The binder covers a mostly helical surface of a bacterial anti-sigma factor antagonist, where hydrophobic side chains lie beside charged ones. It is a nanobody with three binding loops, CDR1 to CDR3. All structures and binding effects here are computed, not measured.

Target sequence: MDFKIEKSDGTARVVILESRIDVGNAERFKKILADCTKKGHYDVVVDLRNVEFMDSSGLGALVFGLREIKHRHGELKVSGLSKHVSSMFKVTRLDRIFKIV

Starting nanobody: QVQLVESGGGLVQAGGSLRLSCAASGRSIEFYNMGWFRQAPGKEREFVAAIGFVGGSTYYADSVKGRFTISRDNAKNTVYLQMNSLKPEDTAVYYCAASDEFSSSPLPPSGYNYWGQGTQVTVSS

Predicted starting complex, target first:
């Protein structure tokens, strides 16, 4: 899974460079998010600006990342939601769980 | 690693009430779907009740609807099962379970990753 990390003022922005997050790459996505706290990143923004599609596996990976970061007393936010991905958040009610910036 | 410990089981007469507690440790249950299952001797483990973390939706097996209530207290890291109007057929070992799945729909036992050791409920006539 292609991604980059942009750091600013104690915030790590994880920019996903894939157009899709699905069953084919969701496990790699989980690892990226879990590794954030191991690398000392506790204020994390997952930037989905390039992501045009996300299924239940992708959404499940985000919830996993939220659990891991919160367990370490961090914060996980999301940004750059496409219309389709935003609809998936609303249908699953994950827009009530995640802070969208 | 979510660790679950049930309590509150015991012997009760038919028509009576019990409240089961499931104390969780290791992780906060805030973002976990929680459930209660039961197993009588020689029978398969069966679904009793579930409560989701998104919106707090609740689900019940038909056999317990109107009599049992599942609830959660995230501040105490605890899930409850209030059991009213108990019947002899409610006699079983009751298990608390937690799921990594984010879906709030009821899951079969295979959809749950973490299980308690169970608490015995015996309903006499």

Numbering runs sequentially along each chain, not by an antibody scheme. Every edit is to the binder, and each variant is compared with the parent sequence, the best design so far.

Would you expect R27→G/G55→N to loosen the binder's hold? R27 in CDR1 forms a salt bridge with target E68 and rests on H71, while G55 in CDR2 grazes target R93. Yes, the predicted hold is far looser, and the variant cannot be placed reliably. Glycine cannot pair with E68, a plausible cost, though the asparagine may contribute.

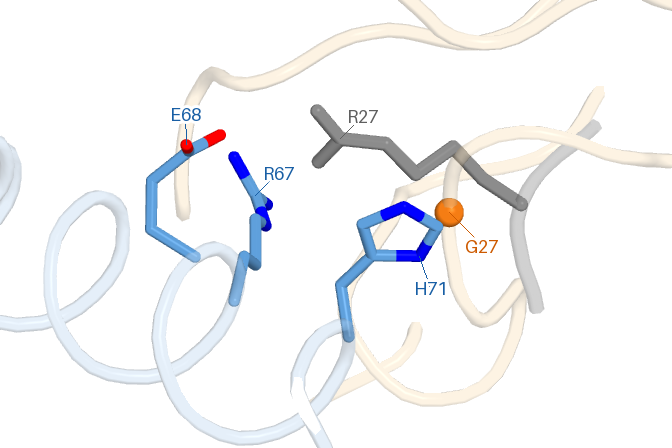
R27→G near target R67, E68 and H71, with the old side chain gray, the new one orange and the target blue. Only one of the repeated predictions is pictured each time, with dashes for its possible hydrogen bonds; the text goes by what most predictions agree on, which may be fewer bonds.

Imagine the parent with F53→S/V54→Y/D100→W. F53 leans on target I97, V54 on R93 and I97, and D100 in CDR3 hydrogen-bonds to R67 through a backbone contact. How would affinity compare? It is predicted to be far lower, with no dependable binding arrangement. Lost hydrophobic cover and added bulk are both possible causes.

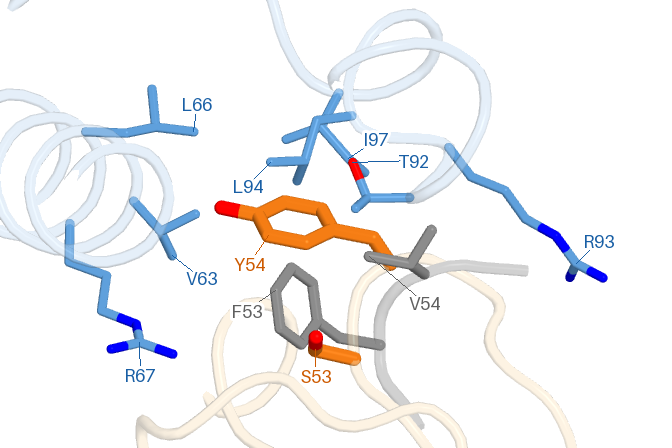
V54→Y/F53→S laid onto the parent's pose, near target R93 and I97.

Would F53→W/V54→T help or hurt, given that both old residues cover target I97? It hurts badly in the prediction, leaving the binder's position uncertain. Tryptophan may be too large here, or threonine too polar.

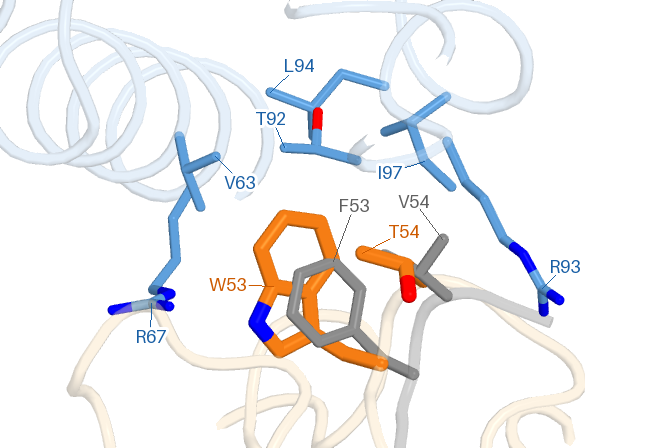
F53→W/V54→T near target V63, R93 and I97.

F31 in CDR1 lies against target L66, R67, K70 and I97, with a backbone hydrogen bond to R67, and V54 meets R93 and I97. Should F31→E/V54→Y weaken the grip? Yes, the modelled grip is much weaker, and no clear complex emerges. Despite the positive charges nearby, glutamate probably suits L66 and I97 poorly, and tyrosine may crowd its neighbors.

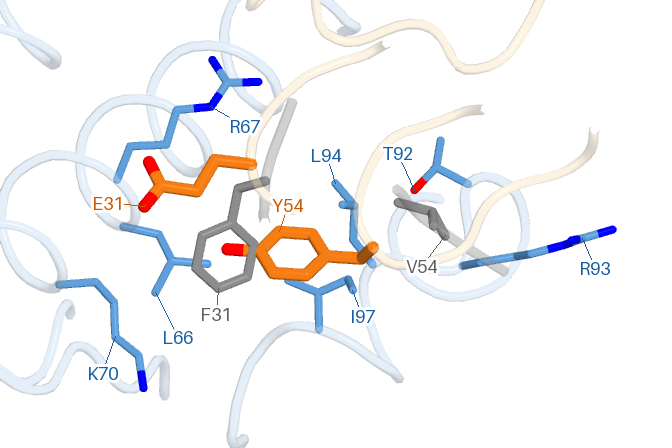
V54→Y/F31→E laid onto the parent's pose, near target L66, R67, R93 and I97.

How would affinity compare with G52→N/F102→Y? G52 has no steady contact, whereas F102 in CDR3 sits among target S56, L59, G60, V63, T92 and L94. Predicted affinity is roughly unchanged, and the parent stays. N52 makes no lasting contact, while Y102 keeps the ring's partners and hydrogen-bonds to the S56 backbone. That bond may merely repay the cost of taking a hydroxyl out of water.

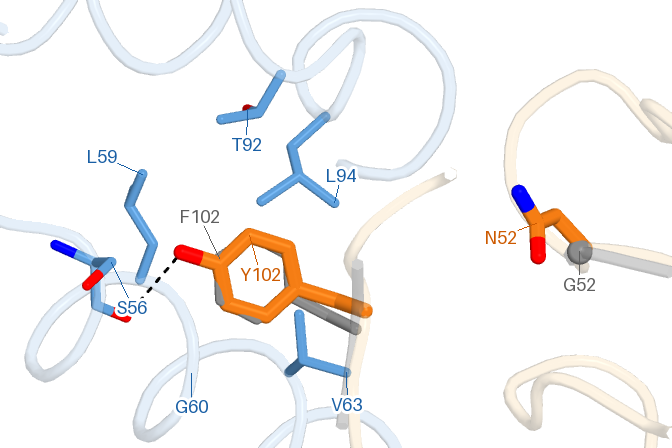
F102→Y/G52→N with target S56, L59, G60, V63, T92 and L94.

Does F31→L/G55→D help or hurt, when F31 spans target L66, R67, K70 and I97 and G55 only brushes R93? It is predicted to help greatly, and this variant becomes the parent. L31 keeps L66, R67 and the backbone hydrogen bond, but releases K70 and I97. D55 lies against R93 in a salt bridge, and binder E30 gains another with K70. The smaller leucine may give E30 access, and the charge pairs could explain the gain, but neither edit is tested alone.

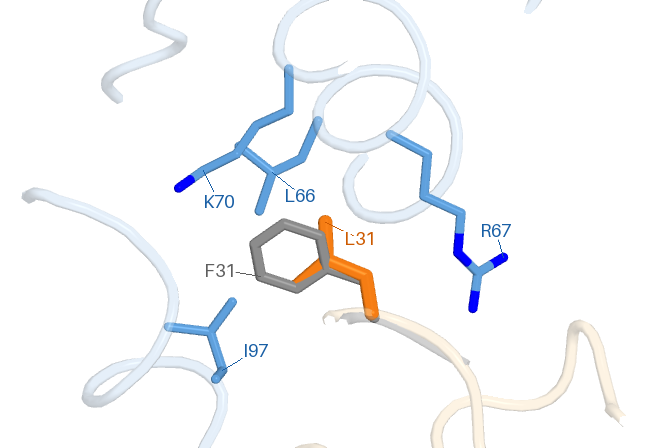
F31→L beside target L66, R67, K70 and I97.

Would you expect L31→N/S57→N to loosen the hold? L31 rests on target L66 and R67, and S57 in CDR2 skims R93. Yes, the computed hold loosens sharply, without a trustworthy placement. A polar amide beside L66 is the likelier problem, since position 57 contributes little contact.

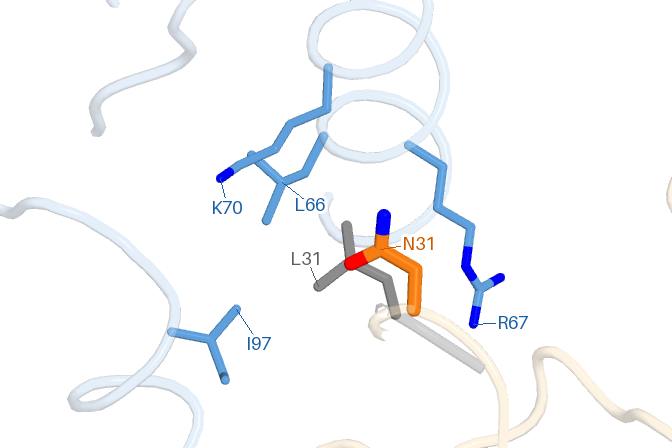
L31→N laid onto the parent's pose, near target L66 and R67.

Picture F53→W/V54→I, where F53 touches target I97 and V54 touches R93 and I97. How would affinity compare? The prediction is far lower. W53 reaches V63 and L94 as well as I97, while I54 keeps only R93. The larger side chains may disturb the loop's fit, so wider contact need not mean better contact.

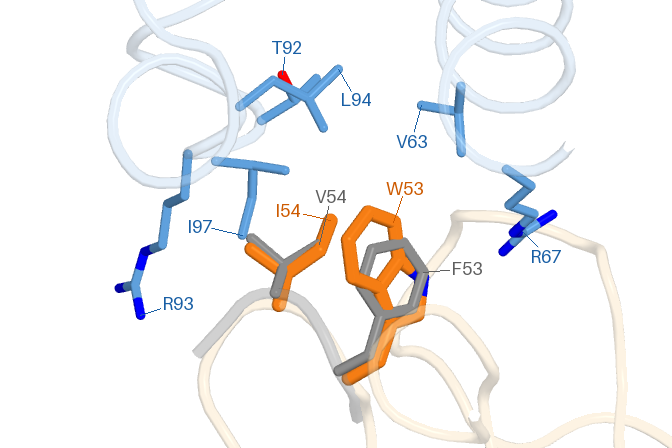
V54→I/F53→W near target V63, R93, L94 and I97.

L31 meets target L66 and R67, Y32 lies along R67, and D55 pairs with R93. Would L31→R/Y32→N/D55→N help or hurt? The modelled interaction suffers heavily, and its geometry becomes uncertain. Arginine could be repelled by R67 and K70, while the asparagines give up a ring and a charge.

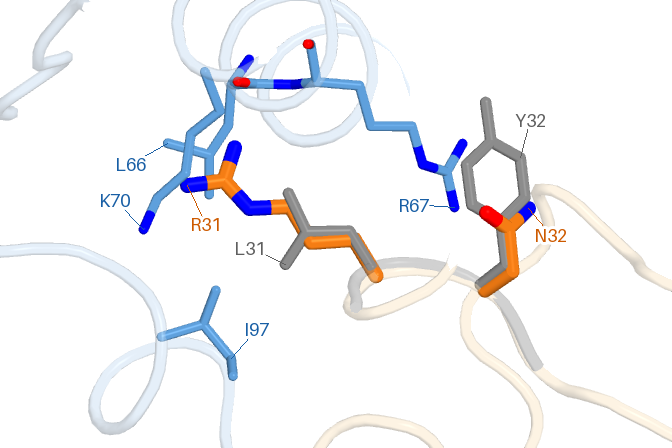
L31→R/Y32→N laid onto the parent's pose, near target L66, R67 and K70.

Is L31→A/V54→D likely to loosen the hold, with L31 on target L66 and R67 and V54 on R93 and I97? Yes, it is predicted to be much looser, with no convincing fit. Alanine probably leaves a gap, and aspartate, though attractive to R93, brings charge next to hydrophobic I97.

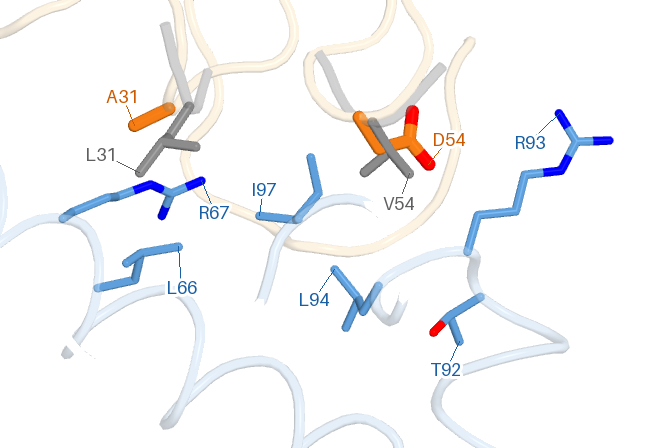
L31→A/V54→D laid onto the parent's pose, near target L66, R67, R93 and I97.

Suppose the only edits are G26→R/S57→I, at residues that graze target H71 and R93 respectively. How would affinity compare? Computed affinity is comparable, so the parent is kept. Both contacts remain glancing, suggesting that these positions sit at the tolerant rim.

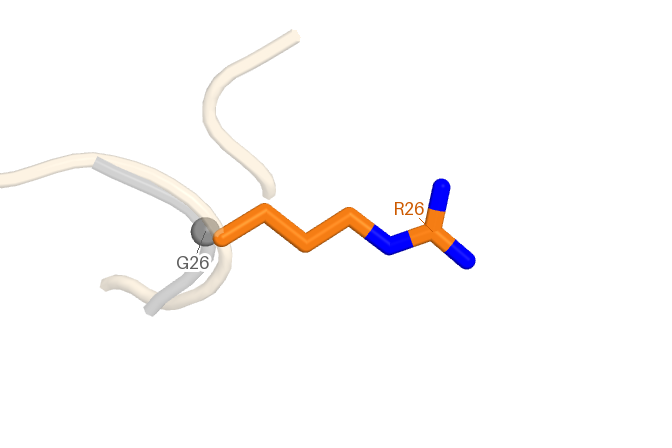
G26→R, with no target residue close enough to be drawn.

Would L31→Y/F53→Y/F102→L help or hurt? L31 touches target L66 and R67, F53 touches I97, and F102 fills the patch around L59, V63 and L94. The predicted harm is large, and the binder finds no reliable position. Leucine may underfill the patch, but either tyrosine could also be responsible.

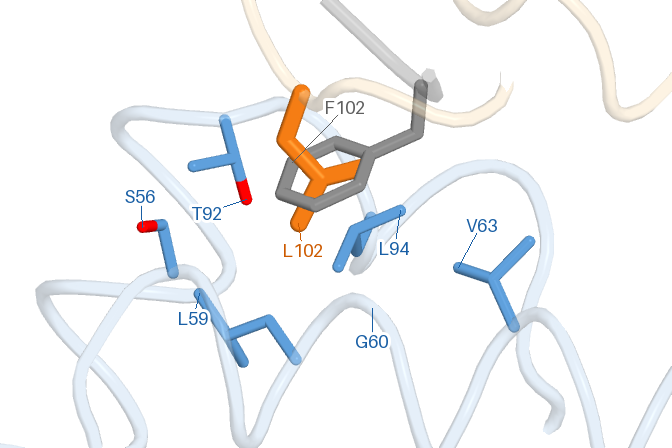
F102→L among target S56, L59, G60, V63, T92 and L94.

E30 pairs with target K70, Y32 rests on R67, and F53 on I97. Would you expect E30→D/Y32→F/F53→E to weaken binding? Yes, predicted binding falls steeply, leaving the arrangement unresolved. Placing a charge against I97 seems the harshest change, although the shorter aspartate may also struggle to reach K70.

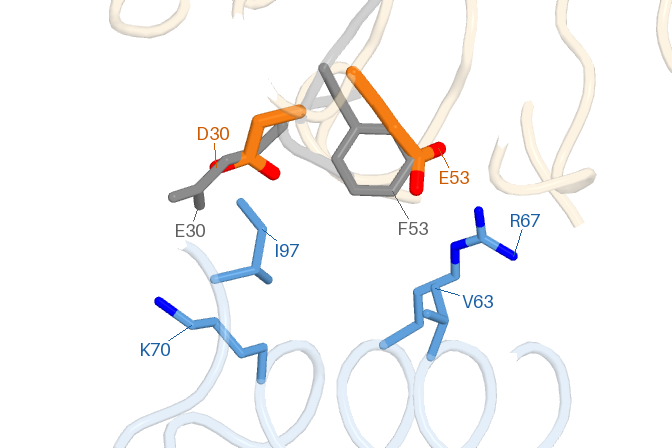
F53→E/E30→D laid onto the parent's pose, near target K70 and I97.

Imagine R27→S/E30→D/L31→F, replacing the partners of target E68 and H71, of K70, and of L66 and R67. How would affinity compare? It is modelled as far lower, with no settled placement. The starting design accommodates F31, so weakened charge pairing at 27 and 30 probably contributes.

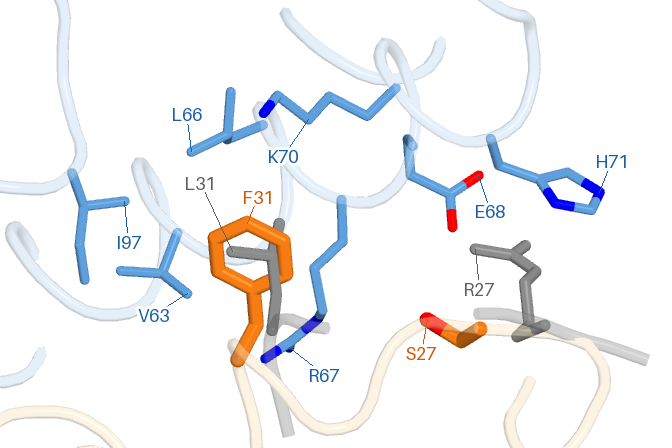
L31→F/R27→S near target L66, R67, E68, K70 and H71.

Does D55→T/S104→A help or hurt? D55 has its salt bridge to target R93, and S104 in CDR3 has no steady contact. It helps plainly in the prediction, and both edits carry forward. T55 still lies against R93 without the salt bridge, and A104 has no regular partner. The contacts do not explain the gain, but the charge at 55 appears dispensable.

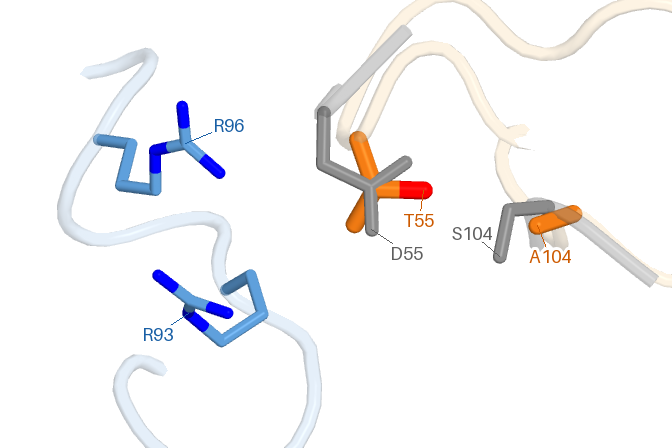
D55→T/S104→A with target R93 and R96.

Would R27→Y/V54→M loosen the hold? R27 engages target E68 and H71, and V54 now nestles against R93, L94 and I97. Yes, the predicted hold loosens greatly. Y27 lies against R67, E68 and H71 and hydrogen-bonds to E68, but M54 only brushes T92 and R93, and binder T55 loses its contact with R93. This suggests that methionine unseats CDR2.

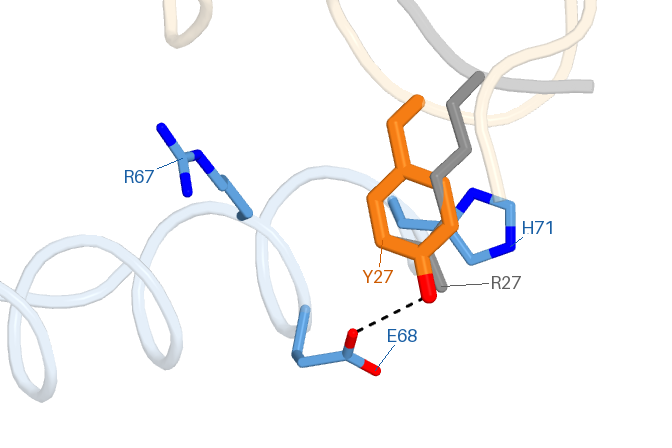
R27→Y beside target R67, E68 and H71.

How would affinity compare after R27→L/L31→I/Y32→L? R27 meets target E68 and H71, L31 meets L66 and R67, and Y32 meets R67. Computed affinity is far lower, and no credible complex forms. Leucine offers E68 no polar partner, and the altered shapes at 31 and 32 may fit R67 poorly.

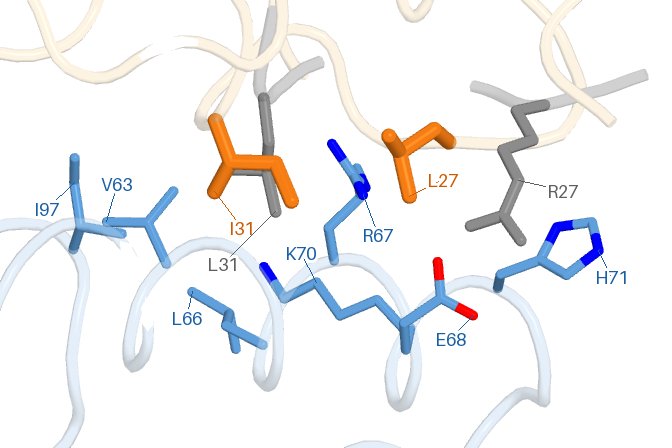
L31→I/R27→L near target L66, R67, E68 and H71.

Would G52→L/T55→D/L107→Y help or hurt? T55 rests on target R93, while G52 and the CDR3 residue L107 have no steady contact. It plainly helps the modelled interaction and gives a new parent. D55 regains the R93 salt bridge, though binder V54 leaves I97 and F102 leaves S56. L52 and Y107 make no lasting contact but might shape the loops, so the bridge alone cannot be credited.

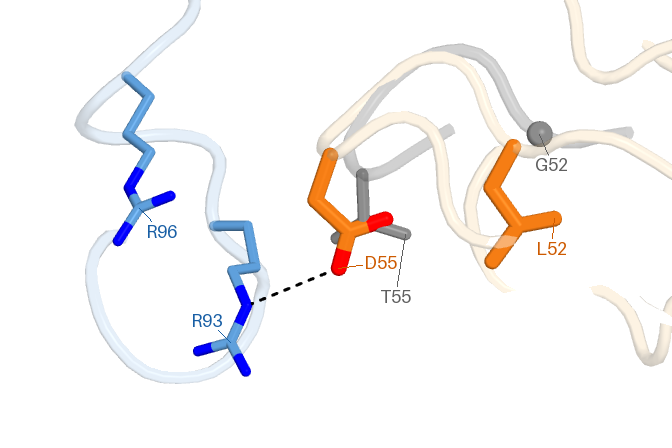
T55→D/G52→L with target R93 and R96.

Would you expect R27→Y/Y32→F to loosen the hold, given R27's contacts with target E68 and H71 and Y32's with R67? No, the predicted hold is about the same, and the parent stays. Y27 hydrogen-bonds to E68 and covers R67, E68 and H71, perhaps making up for the salt bridge, while F32 keeps R67. This points to methionine as the trouble in R27→Y/V54→M, although the parents differ.

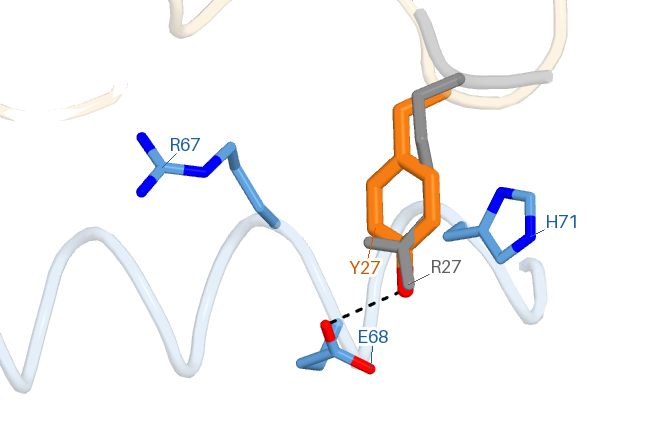
R27→Y with target R67, E68 and H71.

The best design overall carries F31→L/G52→L/G55→D/S104→A/L107→Y. It is predicted to bind far better than the start, with a confidently modelled interface.

Final sequence: QVQLVESGGGLVQAGGSLRLSCAASGRSIELYNMGWFRQAPGKEREFVAAILFVDGSTYYADSVKGRFTISRDNAKNTVYLQMNSLKPEDTAVYYCAASDEFSASPYPPSGYNYWGQGTQVTVSS

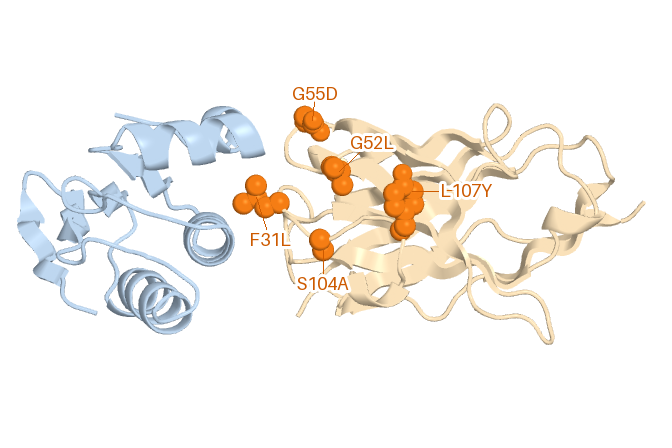
The final complex, with the target pale blue, the binder pale orange and side chains that differ from the start as orange spheres.

The predictions favor an aromatic ring at binder position 102, phenylalanine or tyrosine, against target L59, G60, V63, T92 and L94. They also favor leucine at 31 beside L66 and R67, a ring at 32 along R67, phenylalanine at 53 on I97, and a compact valine at 54 by R93. Binder D100 keeps its backbone hydrogen bond to R67.

Around this core, the favored designs place arginine or tyrosine at 27 to meet target E68 and H71, glutamate at 30 to pair with K70, and aspartate or threonine at 55 against R93.

The predictions argue against polar or very small residues at 31, any of the tested replacements at 53 and 54, and a residue at 27 that cannot both bond to E68 and cover H71. Because these edits come in combinations, each preference is an inference.